Side-chain changes in a nanobody against a putative bacterial pre-16S rRNA nuclease

The site on this putative bacterial pre-16S rRNA nuclease posed a problem of mixed chemistry. Its helices carried hydrophobic side chains among glutamates and amides, next to a short strand and several loops. A binder had to cover the nonpolar surface without stranding polar groups that would otherwise bond to water. All structures and effects on binding described here came from computation, not experiment.

Target sequence: MTILGLDIGIKRTGVAISNEISSLCTPLDYISSKDNFLEKISKIIEDKKVEKIIIGLPKLLSGREGERAKYSRSISNLIKSKHKTIKVIMWDERLTTKQAEKYLKELDSNKRKIKDKIDSASAVLILENYLVSKGNL

Starting nanobody (VHH): QVQLVESGGGLVQPGRSLRLSCAASGYTFSILSMAWYRQAPGKQRELVASIFSGGTPLYADSVKGRFTISRDNGKNTVYLQMNSLKPEDTAVYYCNVLGRNYWGQGTQVTVSS

This is the structural model for those sequences.
């Protein structure tokens, strides 16, 4: 099954996709939150025949949900409403993703092609961590 | 328990090559993103290269075009091929699962004439 990973930000959403056997994860280009965001997600779902979506839930270290987490949940609800057969799972990303983001920001950035994939790196980590949790070990 | 063992470091002259290896155990290697980091004396550890489970690499600007990260899932091993080495590449090199804290001892790379 092809699984989509999303790291939803206020301005940009990182995107990752699994292979058809849900074993390897690849970054896709990020999607801007401005123009036609939901339509672009829907196009990926249709073109890649996505069956499941994992959305990172960026809780604070305290375990509380901030504005980014509330926005991510609202996007989850919109996707479910438009794509009723797709399973959407909110995934806790608090510790592992934050450490990786710190290091990835140090790869820093005048490189526009690579920047698009760096913006999606957190989505890859979300998807990989989900797959590990499913006992594919 | 995840265990990571780096090897392949040494003392080399500028312009030469080294290949680092990172043997991983205690985890399903093939579904995790891996990375090489380095730490020079008196400096913070920095990311050098990463490789996602699907094989897409990312590189720091300072090593792009000279270093190549790769993985062999059958051997649970990540490699860093370092070509055209420069004195500023001198550091202890560490591998890790990207975003995790399973730091090993590292392997010393020294580039000096």
């Amino acid at each position: 099954m092809t699984i989509l990973g999303l790291d939803i930000g206020i301005k940009r959403t990182g995107v990752a996709i699994s292979n058809e056997i849900s074993s390897l994860c690849t970054p896709l280009d990020y999607i801007s939150s401005k123009d036609n965001f939901l339509e672009k997600i829907s196009k990926i779902i249709e073109d890649k025949k996505v069956e499941k979506i994992i959305i990172g839930l960026p809780k604070l270290l305290s375990g509380r949900e901030g504005e980014r987490a509330k926005y991510s949940r609202s996007i989850s609800n919109l996707i479910k409403s438009k794509h009723k057969t797709i399973k959407v799972i909110m995934w806790d990303e608090r510790l592992t993703t934050k450490q990786a983001e710190k290091y990835l920001k140090e790869l820093d950035s005048n490189k526009r092609k690579i920047k698009d994939k760096i913006d999606s790196a957190s989505a890859v980590l979300i998807l990989e961590n989900y797959l590990v949790s499913k006992g594919n070990l | 328990q995840v265990q990571l063992v780096e090897s392949g470091g040494g003392l080399v002259q500028p312009g030469r090559s080294l290949r680092l290896s990172c043997a991983a155990s205690g985890y399903t290697f093939s579904i995790l993103s891996m990375a090489w980091y380095r730490q020079a004396p008196g400096k913070q550890r920095e990311l050098v290269a990463s490789i996602f489970s699907g094989g897409t690499p990312l590189y720091a600007d300072s090593v792009k075009g000279r270093f190549t990260i790769s993985r062999d899932n059958g051997k649970n091993t990540v490699y860093l091929q370092m070509n055209s080495l420069k004195p500023e590449d001198t550091a202890v090199y560490y591998c890790n699962v990207l975003g995790r804290n399973y730091w090993g001892q590292g392997t010393q790379v020294t580039v000096s004439s």

Numbering runs sequentially along each chain and follows no antibody convention. Every change was to the binder, and each design was built on and compared with the best so far, called the reference.

In the starting model, binder S33 and S53 hydrogen-bonded to target E128, while binder S53 and G54 bonded to the backbone of target C25. Binder F52 covered target P27, A121 and V124, and framework L47 lay against the helix bearing target Y103.

When F52→L + Y59→F was introduced, predicted binding weakened greatly, and the reference stood. Both changes lay in CDR2, removing the ring over target P27, A121 and V124 and the hydroxyl of a tyrosine that only grazed target L107. The variant could not be placed reliably, so the cause remained open.

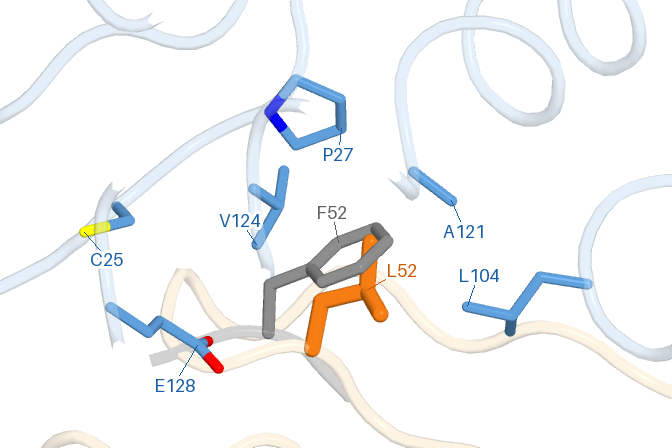
F52→L near target P27, A121 and V124, with the old side chain gray, the new one orange and target residues blue. Throughout, dashed lines are the polar contacts of just the one model drawn; a bond that most other predictions lack is treated as absent in the text.

Modelling T28→F + S53→H suggested much poorer binding, and the pair was dropped. T28, in CDR1, had touched target L137, and S53 had bridged target C25 and E128. No dependable structure emerged. Histidine may have been too bulky for the serine's place, though the phenylalanine could also have contributed.

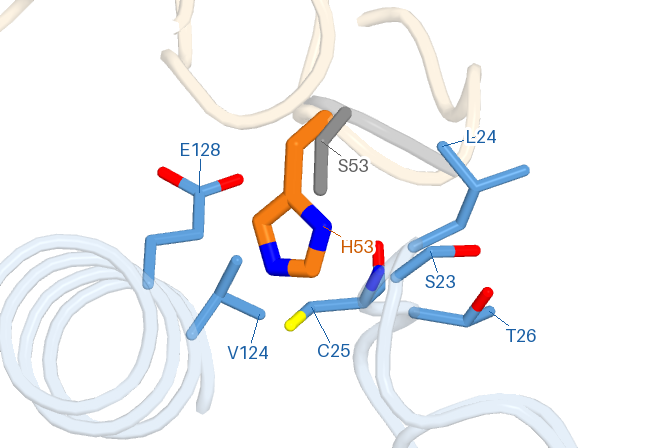
S53→H laid onto the earlier design's pose, near target L24, C25 and E128.

For S53→T + N101→D, the computed outcome was negative, leaving the reference unchanged. Threonine kept the bond to target C25 but lost those to target E128, and binder L32 left target V132. Position 101, in CDR3, only brushed target Q99 either way. The likelier cause was that threonine's extra methyl disturbed the bonding geometry.

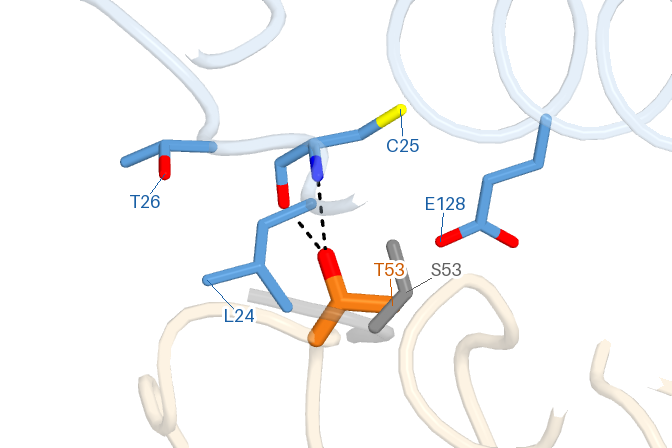
S53→T beside target L24, C25, T26 and E128.

Predicted binding increased with I31→F + L98→I, which became the reference. In CDR1, F31 kept target S23 and exchanged target V132 for L137. In CDR3, I98 retained target L125 and added target Y103, which also gained a hydrogen bond from binder S50 while losing contact with binder Y37. Better enclosure of that tyrosine may have helped, but neither change was isolated.

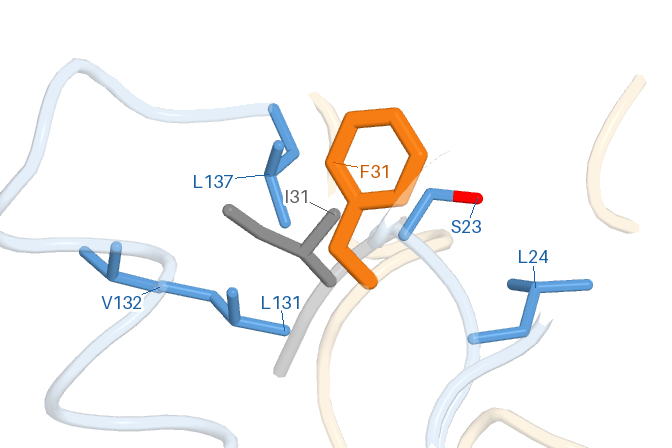
I31→F among target S23, L24, V132 and L137.

Once L32→A + Y59→L was made, the binder was expected to grip more loosely, and neither change was kept. Alanine no longer reached target V132, as the CDR1 leucine had. Position 59 lost its faint contact with target I114, and binder L58 left target I118. Reduced hydrophobic cover was a plausible explanation.

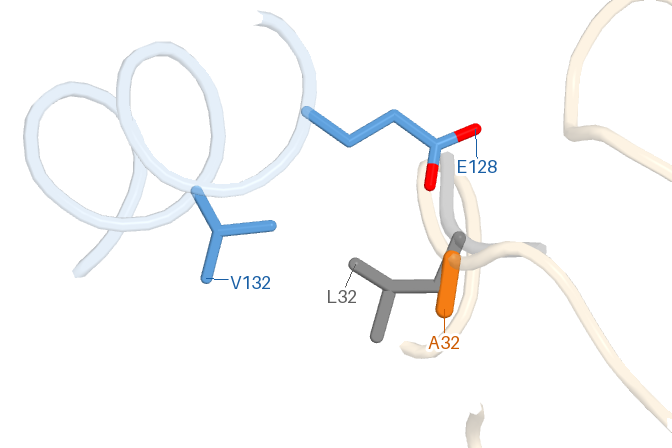
L32→A near target E128 and V132.

With S30→V + L58→I, predicted binding was essentially unchanged, so the reference stayed. Position 30 gave up a marginal contact with target L24. In CDR2, L58 had reached target L107, I114 and I118, whereas isoleucine held only L107, suggesting some tolerance at this edge.

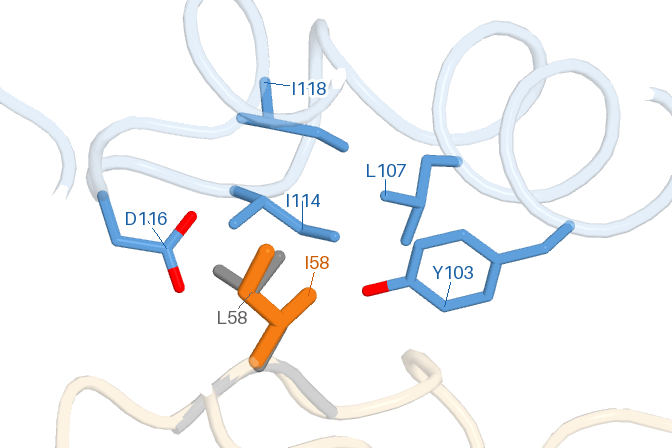
L58→I near target L107, I114 and I118.

Modelling G99→L + R100→M in CDR3 suggested better binding, and both changes were carried forward. Leucine preserved the glycine's backbone bond to target T97 and added contact with target L125, E128 and N129. The arginine had by then been only loosely engaged, and methionine merely skimmed target T97. Binder Y27 also reached target L137, and binder Y37 bonded to target Q99. Filling the space beside the glycine probably helped, although removing the charge might have too.

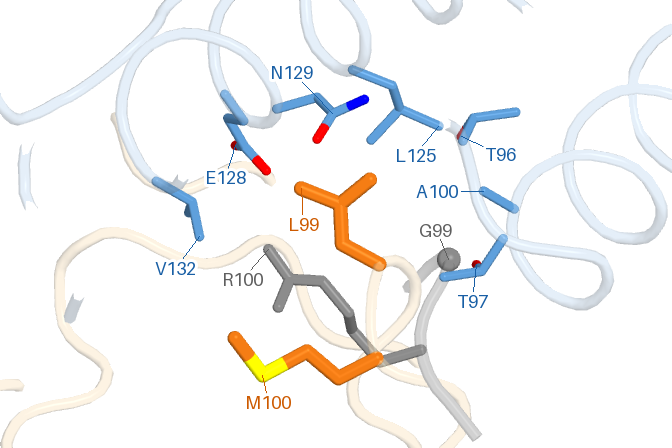
G99→L + R100→M near target T97, L125, E128 and N129.

The computed outcome for F31→N + S53→K was strongly negative, and the reference held. F31 had lain against target S23, L24 and L137, and the variant had no trustworthy model. Lysine might seem a natural partner for target E128, but it was probably too long to reproduce the serine's short links to that residue and target C25. The asparagine's share was unknown.

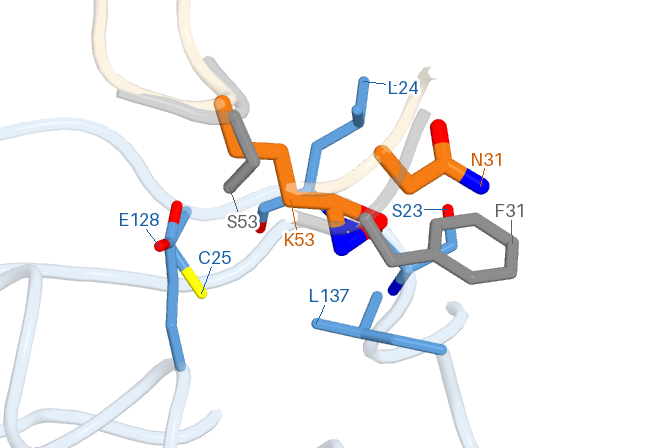
S53→K + F31→N near target S23, L24, C25, E128 and L137.

Predicted binding fell sharply with G54→W + M100→T, which was discarded. G54, in CDR2, had bonded backbone to backbone with target C25, while M100 had scarcely met the target. The new complex was too uncertain to read, but so close an approach plausibly left no room for an indole.

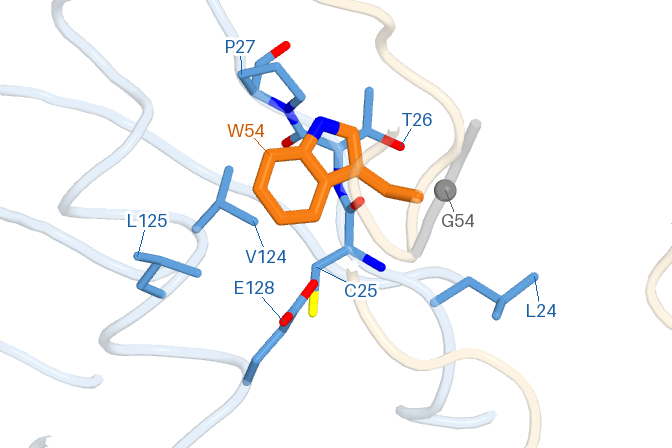
G54→W laid onto the earlier design's pose, near target C25, T26 and P27.

After F31→W + F52→L, a looser grip was predicted, and the reference remained. Tryptophan traded target L24 for E128, L131 and V132, and L52 kept the phenylalanine's partners. However, binder S53 lost target L24 and its backbone bond to target E128, and binder L99 left target L125. Wider contact at the edge apparently did not offset these losses.

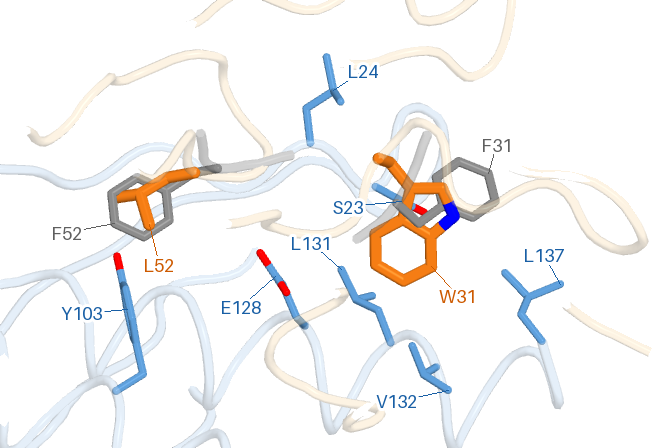
F31→W + F52→L, with target S23, Y103, E128, V132 and L137 drawn.

When F31→M + S50→D was introduced, modelled binding weakened greatly, and the pair was set aside. Methionine touched target S23 and L131 but not L24 or L137, and binder Y27 also lost target L137. In CDR2, aspartate kept the serine's bond to target Y103. The contacts did not clearly explain so large a drop, though partly burying a carboxylate could have been costly.

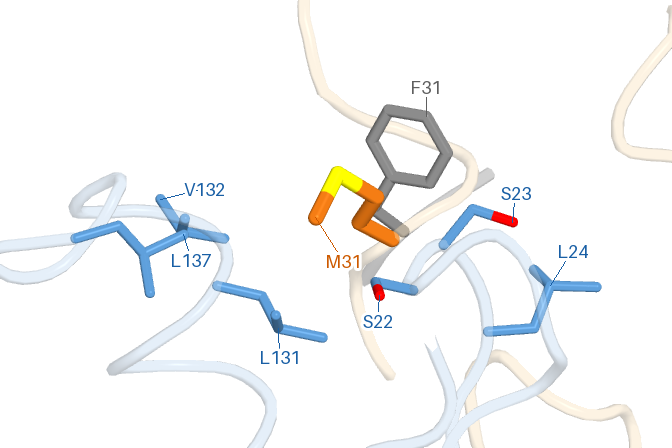
F31→M near target S23, L24, L131 and L137.

Modelling F52→L alone suggested poorer binding, so phenylalanine stayed. Leucine still met target P27, A121 and V124, but neighbouring binder S53 lost its hydrogen bonds to target E128. The ring therefore seemed to help position the loop as well as cover a hydrophobic patch. This change could also have accounted for the decline seen alongside F31→W.

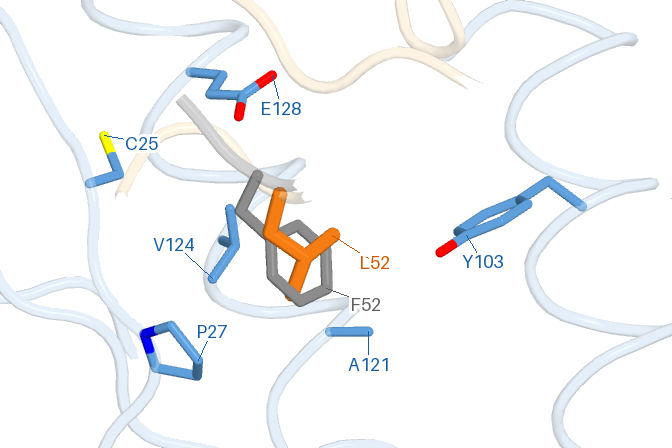
F52→L among target P27, A121, V124 and E128.

For N96→Y, the computed effect was unfavorable, and asparagine was retained. At the base of CDR3 it had hydrogen-bonded to target Q99, which tyrosine hardly reached. Binder Y37 and W103 also lost target Q99, and binder L99 lost its bond to target T97. The ring apparently disrupted a polar network that suited a compact amide.

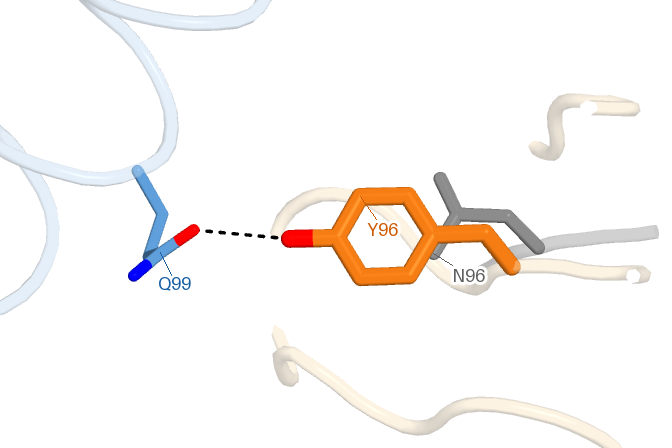
N96→Y beside target Q99.

Predicted binding decreased steeply with S50→K, and the reference was kept. Serine had sat against target Y103 and bonded to it, whereas the lysine variant yielded no credible placement. Together with the design containing aspartate here, this suggested that the position accommodated a small neutral side chain better than either charge.

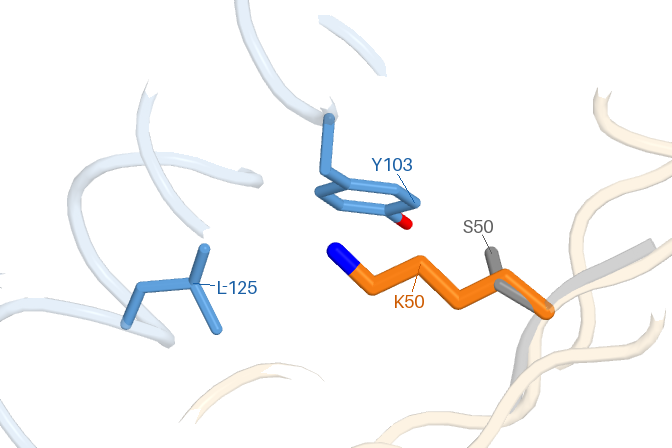
S50→K laid onto the earlier design's pose, near target Y103 and L125.

Once S33→T + I98→W was made, a far looser grip was expected, and both changes were dropped. S33, in CDR1, had bonded to target E128, and I98 had nestled among target A100, Y103 and L125. Either added bulk could have crowded its site, and without a reliable structure the two could not be separated.

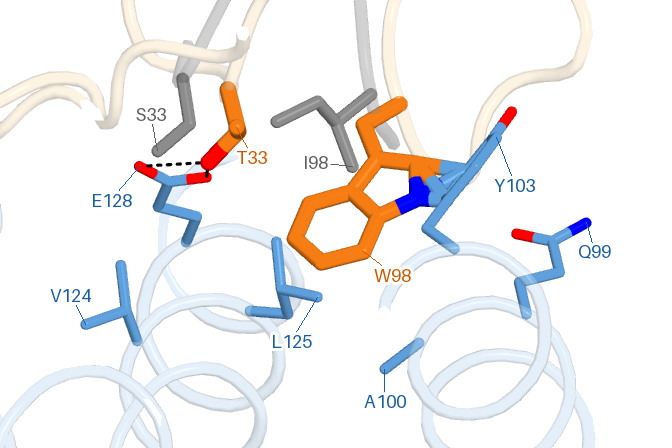
I98→W + S33→T near target A100, Y103, L125 and E128.

With I98→V + L99→V, predicted binding weakened greatly, and the reference again stood. V98 no longer reached target A100, and V99 kept its side-chain partners but lost the backbone bond to target T97. Binder S53 lost its backbone bond to target E128, and binder N96 its bond to target Q99. The shorter side chains may have seated CDR3 less well, unsettling polar contacts nearby.

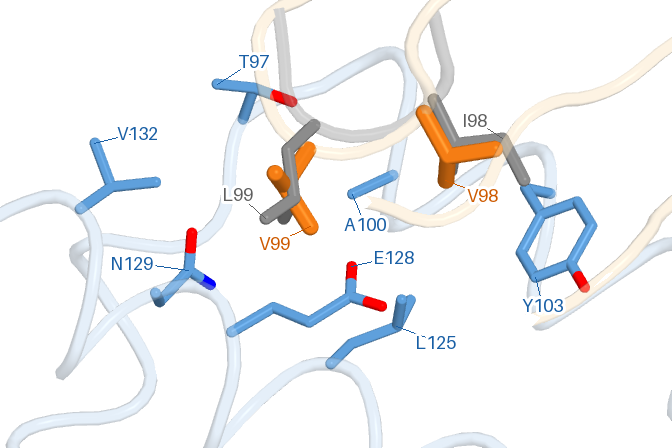
L99→V + I98→V near target T97, A100, Y103 and L125.

Modelling F31→G suggested better binding, and it became the reference. The ring's contacts with target S23, L24 and L137 gave way to glancing ones with target S23, E128 and L137, so contacts did not explain the gain. Glycine may have relieved crowding or freed the CDR1 backbone. The result also suggested that the earlier gain from I31→F + L98→I need not have come from the ring.

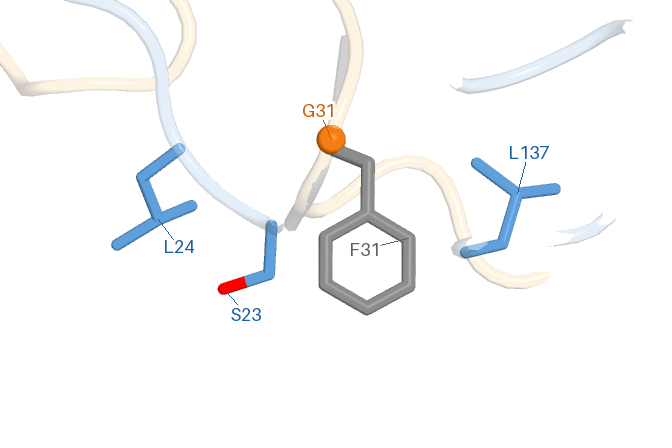
F31→G near target S23, L24 and L137.

The computed outcome for Y59→F was flat, and the reference was retained. Both rings only grazed target I114, so the hydroxyl seemed dispensable, although binder L99 lost its backbone bond to target T97 in this model.

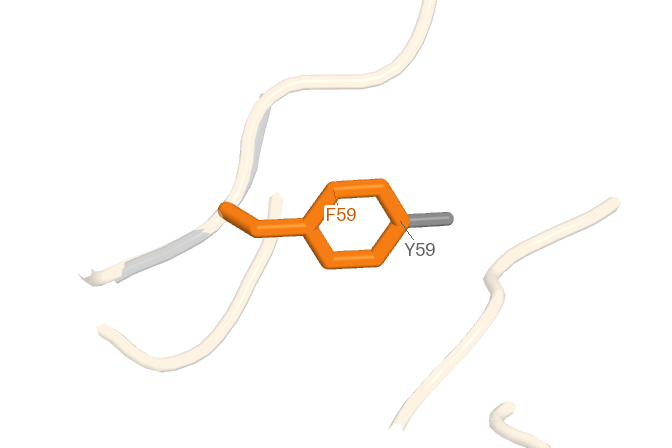
Y59→F, with no target residue close enough to be drawn.

The best design overall carried I31→G + L98→I + G99→L + R100→M. It was predicted to bind far better than the starting nanobody, and its interface was modelled with confidence.

Final sequence: QVQLVESGGGLVQPGRSLRLSCAASGYTFSGLSMAWYRQAPGKQRELVASIFSGGTPLYADSVKGRFTISRDNGKNTVYLQMNSLKPEDTAVYYCNVILMNYWGQGTQVTVSS

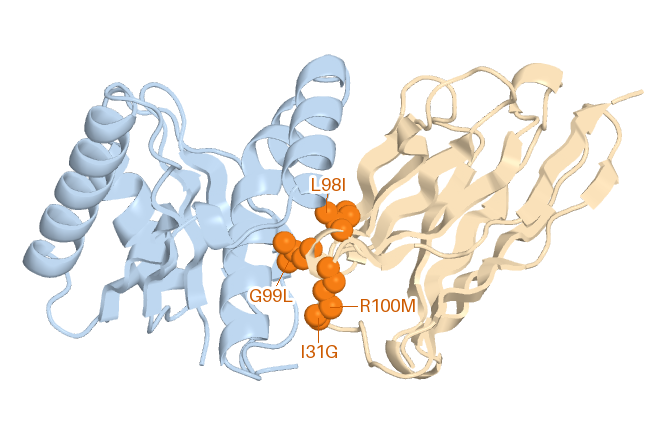
The final complex, with the target pale blue, the binder pale orange and side chains that differ from the start as orange spheres.

Taken together, the predictions favored compact polar residues at the target's hydrogen-bonding groups: binder S33 and S53 at target E128, binder G54 against the backbone of target C25, binder S50 at target Y103, and binder N96 at target Q99. Around these they favored well-fitted hydrophobic cover, with an aromatic ring at binder 52 over target P27, A121 and V124, leucine at binder 32 against target V132, and isoleucine and leucine at binder 98 and 99 along target A100, Y103 and L125. Several of these preferences rested only on paired changes.

Binder positions 30, 58 and 59 tolerated the modest substitutions tried together or alone in the neutral designs, and position 31 did better with glycine than with phenylalanine. The predictions argued against charge at binder 50, extra bulk at 53, 54 or 96, and shortening 98 and 99 together. Above all, they favored hydrophobic contact that left the hydrogen bonds to target E128 and Q99 intact.